Designing a minibinder against a DUF1905 protein

The target is a DUF1905 domain-containing protein from Actinomycetota.

Target sequence: MSAVYSFDSELWEWTSKTSWFFLDVPESDADDIEERFGRSAAGFGSVRVEVTIGSSTWQTSIFPSKEKETYVLPVKKAIRTAEQLVAGSVARVELTVIID

Starting binder, the first template: SKIERIIELLDRLEEIAEKSGDEKYLKEAKKLIKKIIKKLKKLAKNEKALNKIIKALERFLKWADEVDDEEEYAIYLNYGLKQLKKEIEKIAQ

Structure prediction before any mutation:
Amino acid sequence: MSAVYSFDSELWEWTSKTSWFFLDVPESDADDIEERFGRSAAGFGSVRVEVTIGSSTWQTSIFPSKEKETYVLPVKKAIRTAEQLVAGSVARVELTVIID
Amino acid sequence: SKIERIIELLDRLEEIAEKSGDEKYLKEAKKLIKKIIKKLKKLAKNEKALNKIIKALERFLKWADEVDDEEEYAIYLNYGLKQLKKEIEKIAQ
Repeated sequence: MSAVYSFDSELWEWTSKTSWFFLDVPESDADDIEERFGRSAAGFGSVRVEVTIGSSTWQTSIFPSKEKETYVLPVKKAIRTAEQLVAGSVARVELTVIID
Repeated sequence: SKIERIIELLDRLEEIAEKSGDEKYLKEAKKLIKKIIKKLKKLAKNEKALNKIIKALERFLKWADEVDDEEEYAIYLNYGLKQLKKEIEKIAQ
């Protein structure tokens, strides 16, 4: 039995010397994920997930953000290119927590 | 103090992670993380919070050895380090 979460989220850009792009997990889903899987988190408190957006499915991790009080989901360049996502795009996310 | 020296190493790692979008610095980042772990282990006998940080860094290195996507590694290192640095600074206060 896997935990599956489905939501829409707006892609945002975090810029330092390089731009990184994230989607926020809705607070209610993030609370559920933290309760059920937070104790088995990987490095930096991350939770390993499988993500589907459009036709792209890949594995990555979501990271807790105290500032946003949720998890943030990074979206790498290959996915952004394949799905034509830019900052401000709203993506439909299907997210499944991977249990090691 | 010993914790302040670890914060200096984390500052250097953060600088490397900000350049890791160039993908040229990932090898240097792994090397520095291993050095930070060694220093933390010498300190952690008396600090439960430091042991959690050591475990987080060790899990990150194991994950990094299994992932051959430099962009994903750079994203995780960059974002995760800012969280970790805040936690260590609270311990140092």

Every structure and outcome here is a computed prediction, not a measurement.

Problem: Good or bad for binding: G21D, E72K, I75V and L81I? The binder's loop residue Gly21 has no lasting contact. On its fourth helix, Glu72 engages target Arg48 and Thr60, Ile75 meets target Trp20, Phe22 and Pro74, and Leu81 meets target Phe44.

Solution: Predicted to be bad, with no reliable placement on the target. Lysine may repel target Arg48, and valine may underfill the aromatic patch.

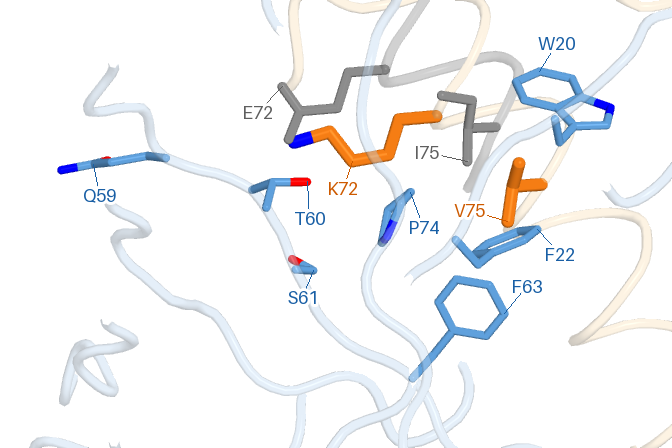
I75V and E72K near target Trp20, Phe22 and Thr60, with old side chains gray, new ones orange and target residues blue. Only one of the repeated predictions is pictured each time, with dashes for its possible hydrogen bonds; the text follows the consensus of the predictions, so the two can differ.

Problem: What is the effect of E18R and E72S? Binder Glu18, on the first helix, grazes target Ser16 and Lys17; Glu72 forms a salt bridge with target Arg48.

Solution: Neutral: predicted binding is about unaltered. Arg18 makes a backbone hydrogen bond to target Thr18, while Ser72 only brushes target Thr60. The bridge seems dispensable, or its loss is offset.

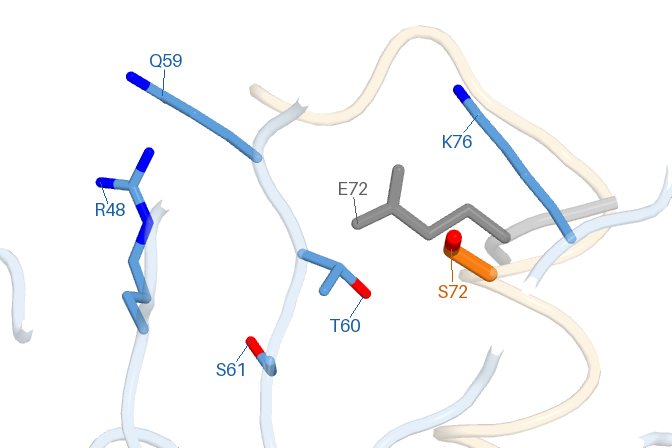
E72S near target Arg48 and Thr60.

Problem: How does a design with E18D and Y79P fare? Binder Glu18 contributes little contact, while Tyr79 lies against target Trp14, Phe22, Phe63 and Val72 and hydrogen-bonds to Ser65.

Solution: It fares worse in the prediction, and its position is uncertain. Proline probably does the harm, removing a large ring and disrupting the fourth helix.

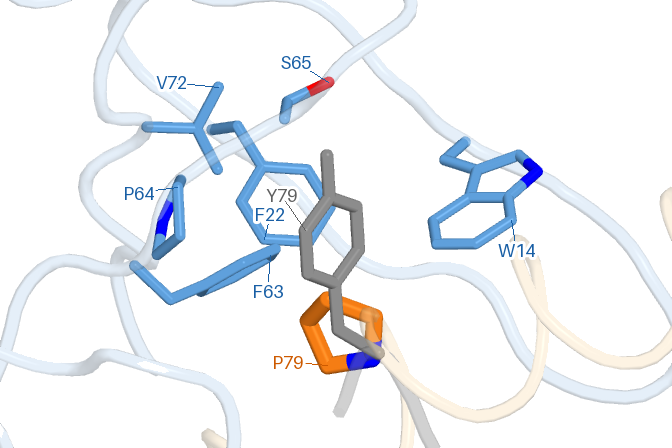
Y79P near target Trp14, Phe22, Phe63 and Val72.

Problem: Would E18Y and L84F compromise the binder's hold? Its Glu18 skims the target's Ser16 and Lys17 loop, and Leu84 rests on target Phe44.

Solution: Unlikely; the predicted hold stays about the same. Tyr18 leans on that loop and Phe84 keeps the Phe44 contact, so both sites apparently accept rings without rewarding them.

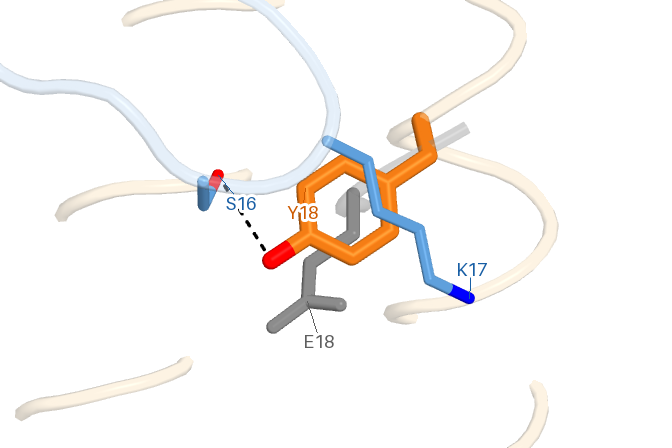
E18Y beside target Ser16 and Lys17.

Problem: Do L77E and K90R make a better, worse or equivalent binder? On its fourth helix, Leu77 grazes target Phe44 and Lys90 sits near the like-charged target Lys66.

Solution: A worse one is predicted, with no dependable bound structure. Arginine retains the repulsion, and glutamate may put charge where the binder needs a hydrophobic side chain.

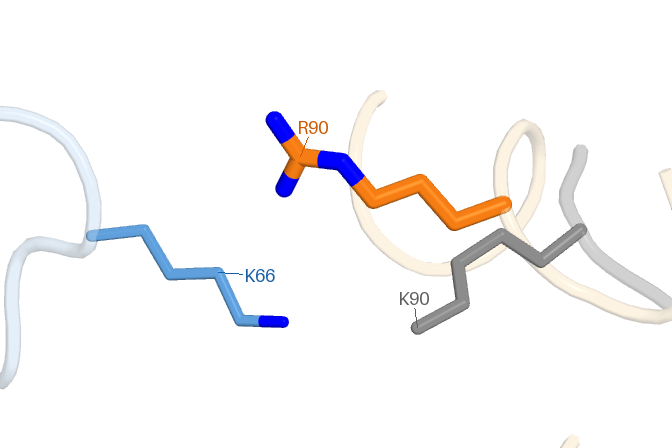
K90R near target Lys66.

Problem: With K19E, W63R, N78Y and Q83R, is binding predicted to drop? Binder Lys19 has no stable partner, Trp63 on the third helix brushes target Arg48 and Ser61, Asn78 touches target Trp14, and Gln83 skims target Pro64 through Lys66.

Solution: No, it is predicted to rise greatly, and this design becomes the template. Glu19 forms a salt bridge with target Lys17, Tyr78 spans target Trp14 and Trp20, and Arg83 reaches target Phe44. Charge pairing and wider aromatic coverage may outweigh Arg63's proximity to target Arg48, but no replacement can be credited alone.

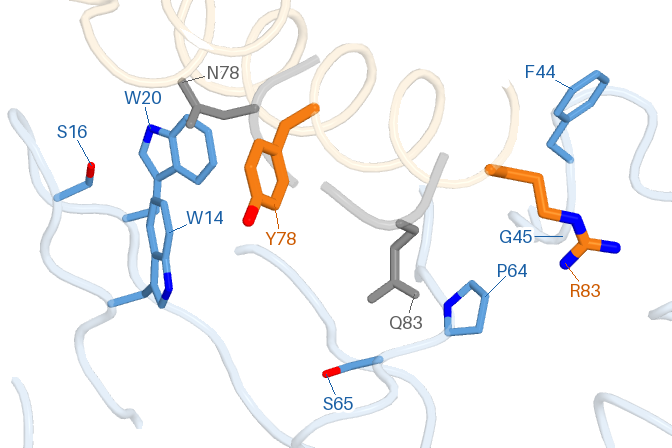
N78Y and Q83R near target Trp14, Trp20 and Phe44.

Problem: Good or bad: E71D, E72Y, R83I and L84M? Binder Glu71 touches target Trp20, hydrogen-bonds to the Lys77 backbone and pairs with Arg80. Glu72 contacts target Thr60 and Lys76; Arg83 and Leu84 meet target Phe44.

Solution: Neither, by prediction. Asp71 touches target Ser19 and Trp20, and Tyr72 keeps the Thr60 hydrogen bond while adding Pro74. Ile83 retains target Phe44, though Met84 lets go. Gains and losses may balance.

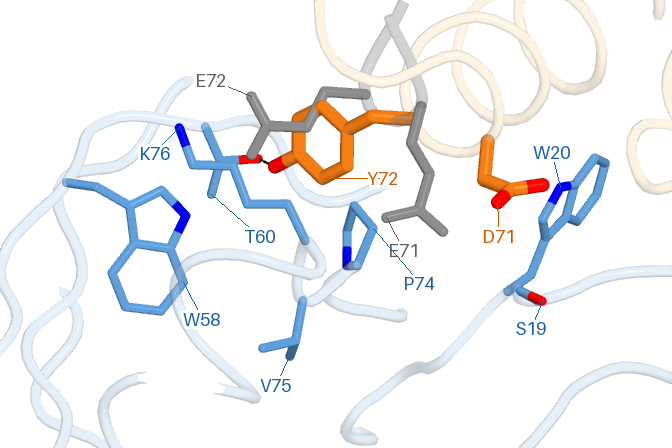
E72Y and E71D near target Trp20, Thr60 and Pro74.

Problem: How do A17S, E71F, A74I and K86P affect binding? Binder Ala17 and Ala74 graze target Trp20, Glu71 bonds to target Lys77 and Arg80, and Lys86 lies near target Lys66.

Solution: Very unfavourably: predicted binding suffers greatly. Ser17 changes little, Ile74 meets target Trp20, and Phe71 touches target Trp20 and Pro74 through Lys76. This added packing probably cannot repay losing the acid at 71 and putting Pro86, which makes no lasting contact, into a helix.

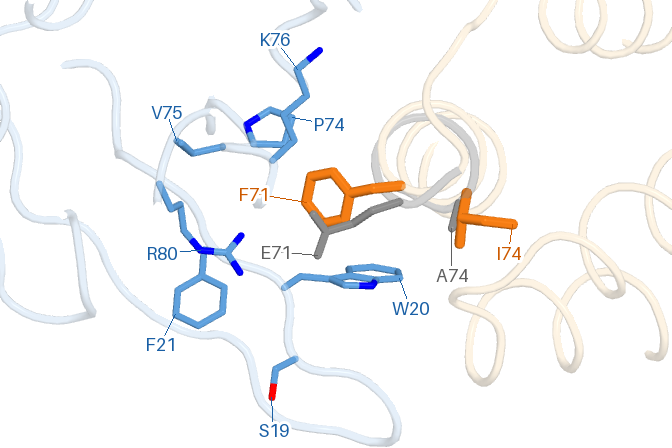
E71F and A74I near target Trp20, Lys76 and Arg80.

Problem: How does a design with E18F, E19Q, I75T and R83E compare with the template? Binder Glu18 contacts target Trp14 and Ser16, and Glu19 pairs with target Lys17. Ile75 lies against target Trp20, Phe22, Phe63 and Pro74, and Arg83 against Phe44.

Solution: It is predicted to fare worse. Phe18 spreads across target Trp14, Lys17, Thr18 and Trp20, and Glu83 keeps Phe44, but Gln19 disengages and Thr75 loses Phe63. Small, polar threonine plausibly suits this hydrophobic patch poorly.

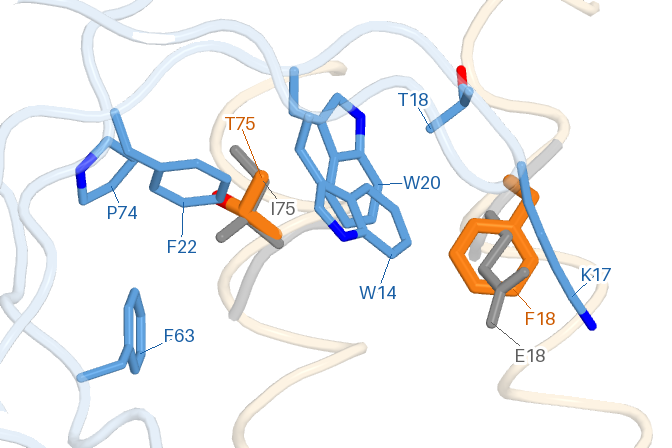
E18F and I75T near target Trp14, Trp20, Phe22 and Phe63.

Problem: Would I16K and A74S loosen the hold? Binder Ile16 has no steady target contact, and Ala74 just reaches target Trp20.

Solution: Unlikely; the modelled hold is little changed. Lys16 stays clear of the target and Ser74 rests against Trp20, suggesting that a small side chain suffices there.

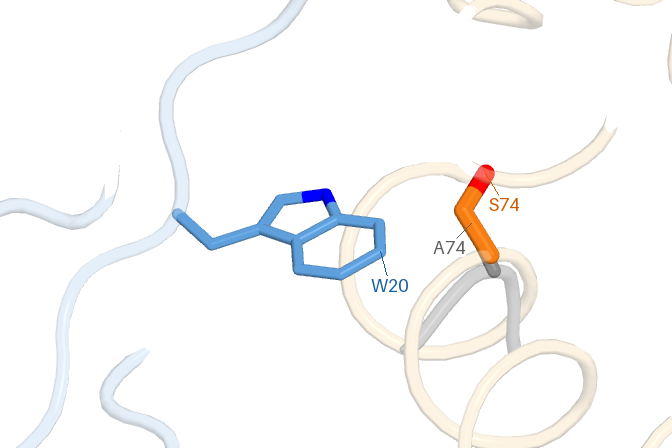
A74S beside target Trp20.

Problem: Evaluate E71S and E72A: better, worse or equivalent? Binder Glu71 engages target Trp20, Lys77 and Arg80, and Glu72 engages target Thr60 and Lys76.

Solution: A much worse binder is predicted. Ser71 merely brushes target Lys76, Ala72 meets target Phe63, and binder Tyr79 loses target Phe22 and Phe63. Since designs with serine or tyrosine at 72 hold level, losing the acid at 71, beside positive target residues, is the likelier cause.

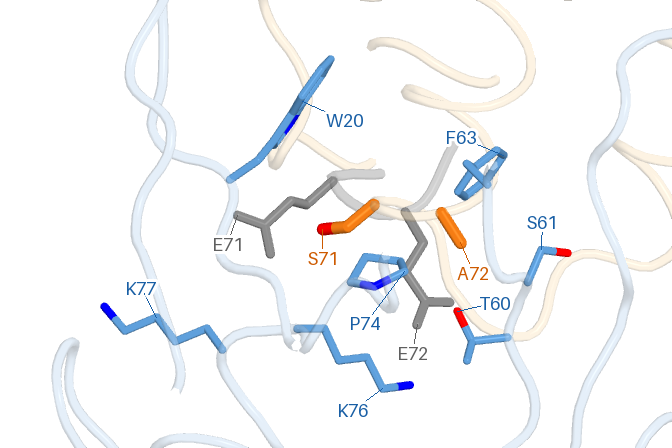
E72A and E71S near target Thr60, Lys76 and Lys77.

Problem: Assume E19D and Y78V are introduced. Is binding predicted to drop? Binder Glu19 pairs with target Lys17, and Tyr78 covers target Trp14 and Trp20.

Solution: No, it is predicted to stay about level. Asp19 touches Lys17 without the salt bridge, and Val78 keeps only Trp20. Neither the bridge nor the ring seems essential, although a renewed link between binder Glu72 and target Arg48 may compensate.

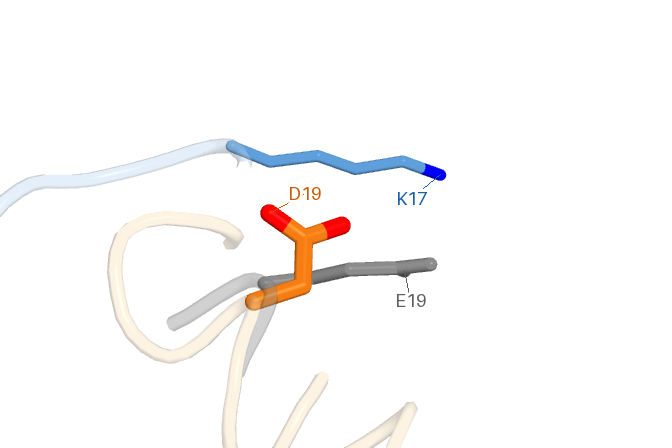
E19D beside target Lys17.

Problem: Good or bad: I75W with Y78V? Binder Ile75 sits among target Trp20, Phe22, Phe63 and Pro74, while Tyr78 touches target Trp14 and Trp20.

Solution: Bad, the prediction says. Trp75 gains Trp14 but loses Pro74, and Val78 loses steady contact. Because the previous design tolerates Y78V, the bulky tryptophan is the main suspect, perhaps displacing its neighbours.

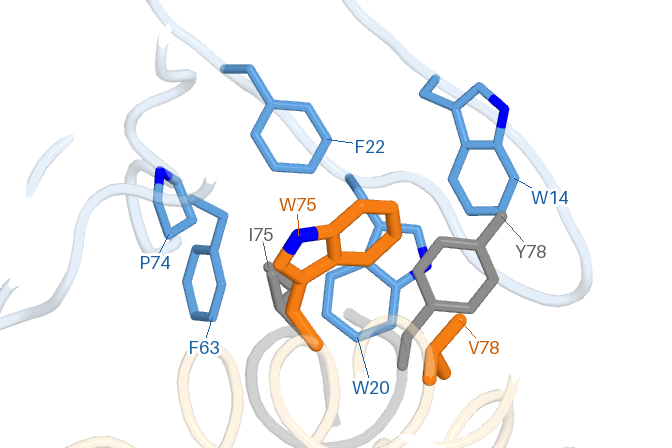
I75W and Y78V near target Trp14, Trp20, Phe22 and Pro74.

Problem: What is the effect of E18D, E19A, E72Q and Y79K? Binder Glu18 and Glu19 contact target Trp14, Ser16 and Lys17, Glu72 contacts target Thr60 and Lys76, and Tyr79 meets target Phe22, Phe63 and Val72.

Solution: Strongly unfavourable in the prediction, with no trustworthy binding arrangement. Putting charged Lys79 into a hydrophobic patch is a likely cause, though E18D also appears in both designs that lose Tyr79.

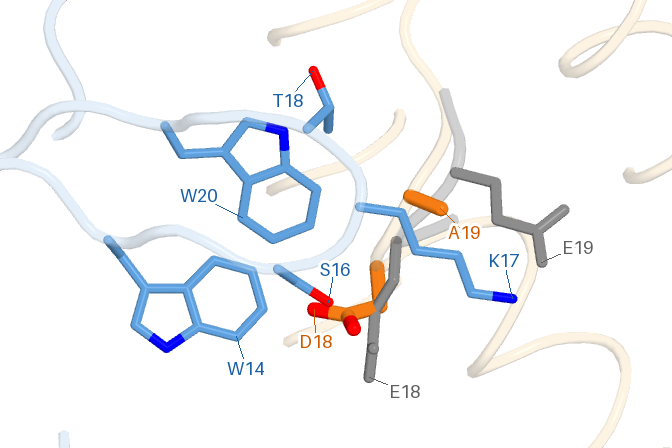
E18D and E19A, laid onto the template's pose, near target Trp14, Ser16 and Lys17.

Problem: How does a design with E18R and A64S fare? Binder Glu18 touches target Trp14 and hydrogen-bonds to Ser16; Ala64, on the third helix, has no lasting contact.

Solution: It is predicted to fare better and becomes the template. Arg18 hydrogen-bonds to the backbone of target Trp14 and Thr18 and lies against Trp14, Ser16 and Trp20, while Ser64 stays clear. Arginine's reach may help, but E18R with E72S is neutral on the starting template, so any benefit seems to depend on context.

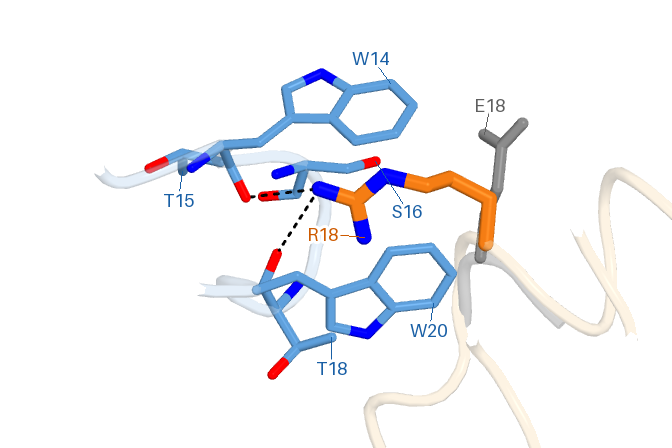
E18R near target Trp14, Ser16, Thr18 and Trp20.

Problem: Would Y73Q and Y76F compromise the hold? On the binder's fourth helix, Tyr73 has no steady partner and Tyr76 grazes target Phe63.

Solution: Unlikely; the hold is predicted to tighten, and both replacements are kept. Phe76 settles against target Phe63, while Gln73 stays clear. Binder Asp22 gains a hydrogen bond to target Trp20, though Arg18 trades some contacts. Dropping the hydroxyl at 76 may favour ring packing, but neither replacement is tested alone.

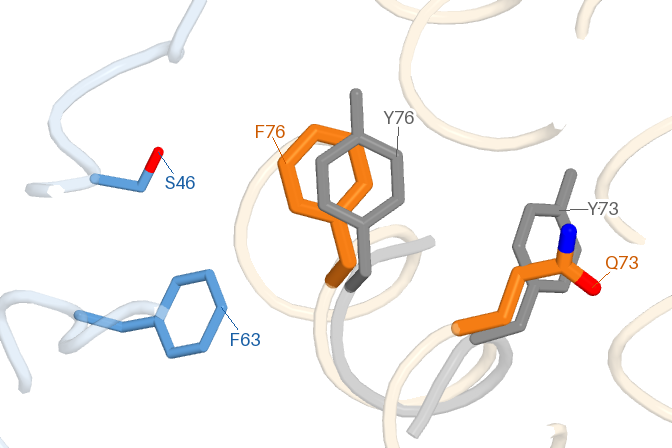
Y76F and Y73Q with target Ser46 and Phe63.

This design is the best overall, predicted to bind far better than the start. It carries E18R, K19E, W63R, A64S, Y73Q, Y76F, N78Y and Q83R.

Final sequence: SKIERIIELLDRLEEIARESGDEKYLKEAKKLIKKIIKKLKKLAKNEKALNKIIKALERFLKRSDEVDDEEEQAIFLYYGLKRLKKEIEKIAQ

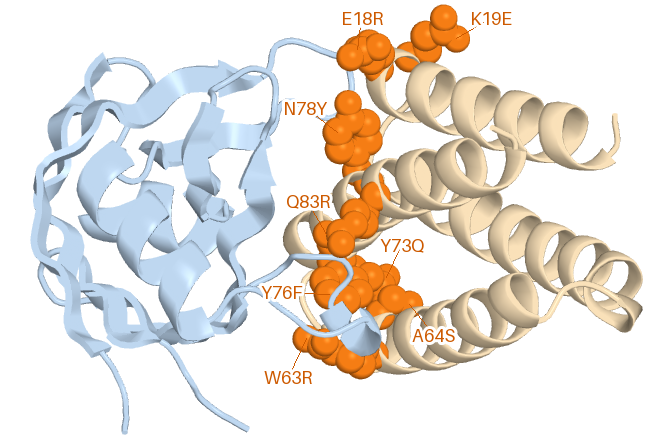
The final complex, with the target pale blue, the binder pale orange and side chains that differ from the start as orange spheres.

The predictions favour a fourth helix that presents hydrophobic side chains to the target's aromatic strands: a medium-sized isoleucine at 75, tyrosine at 79 and phenylalanine at 76, with tyrosine or valine at 78. Binder Ala56, Leu57, Phe60, Arg83 and Leu84 surround target Phe44. At the edges, the predictions favour an acid at 71 near target Lys76, Lys77 and Arg80, and arginine at 18 against target Trp14. Positions 72, 83 and 84 allow some variety.

They disfavour designs with proline in the fourth helix, no acid at 71, a smaller or much larger residue at 75, or charge at 77 or 79. Since every design combines replacements, these preferences remain inferences.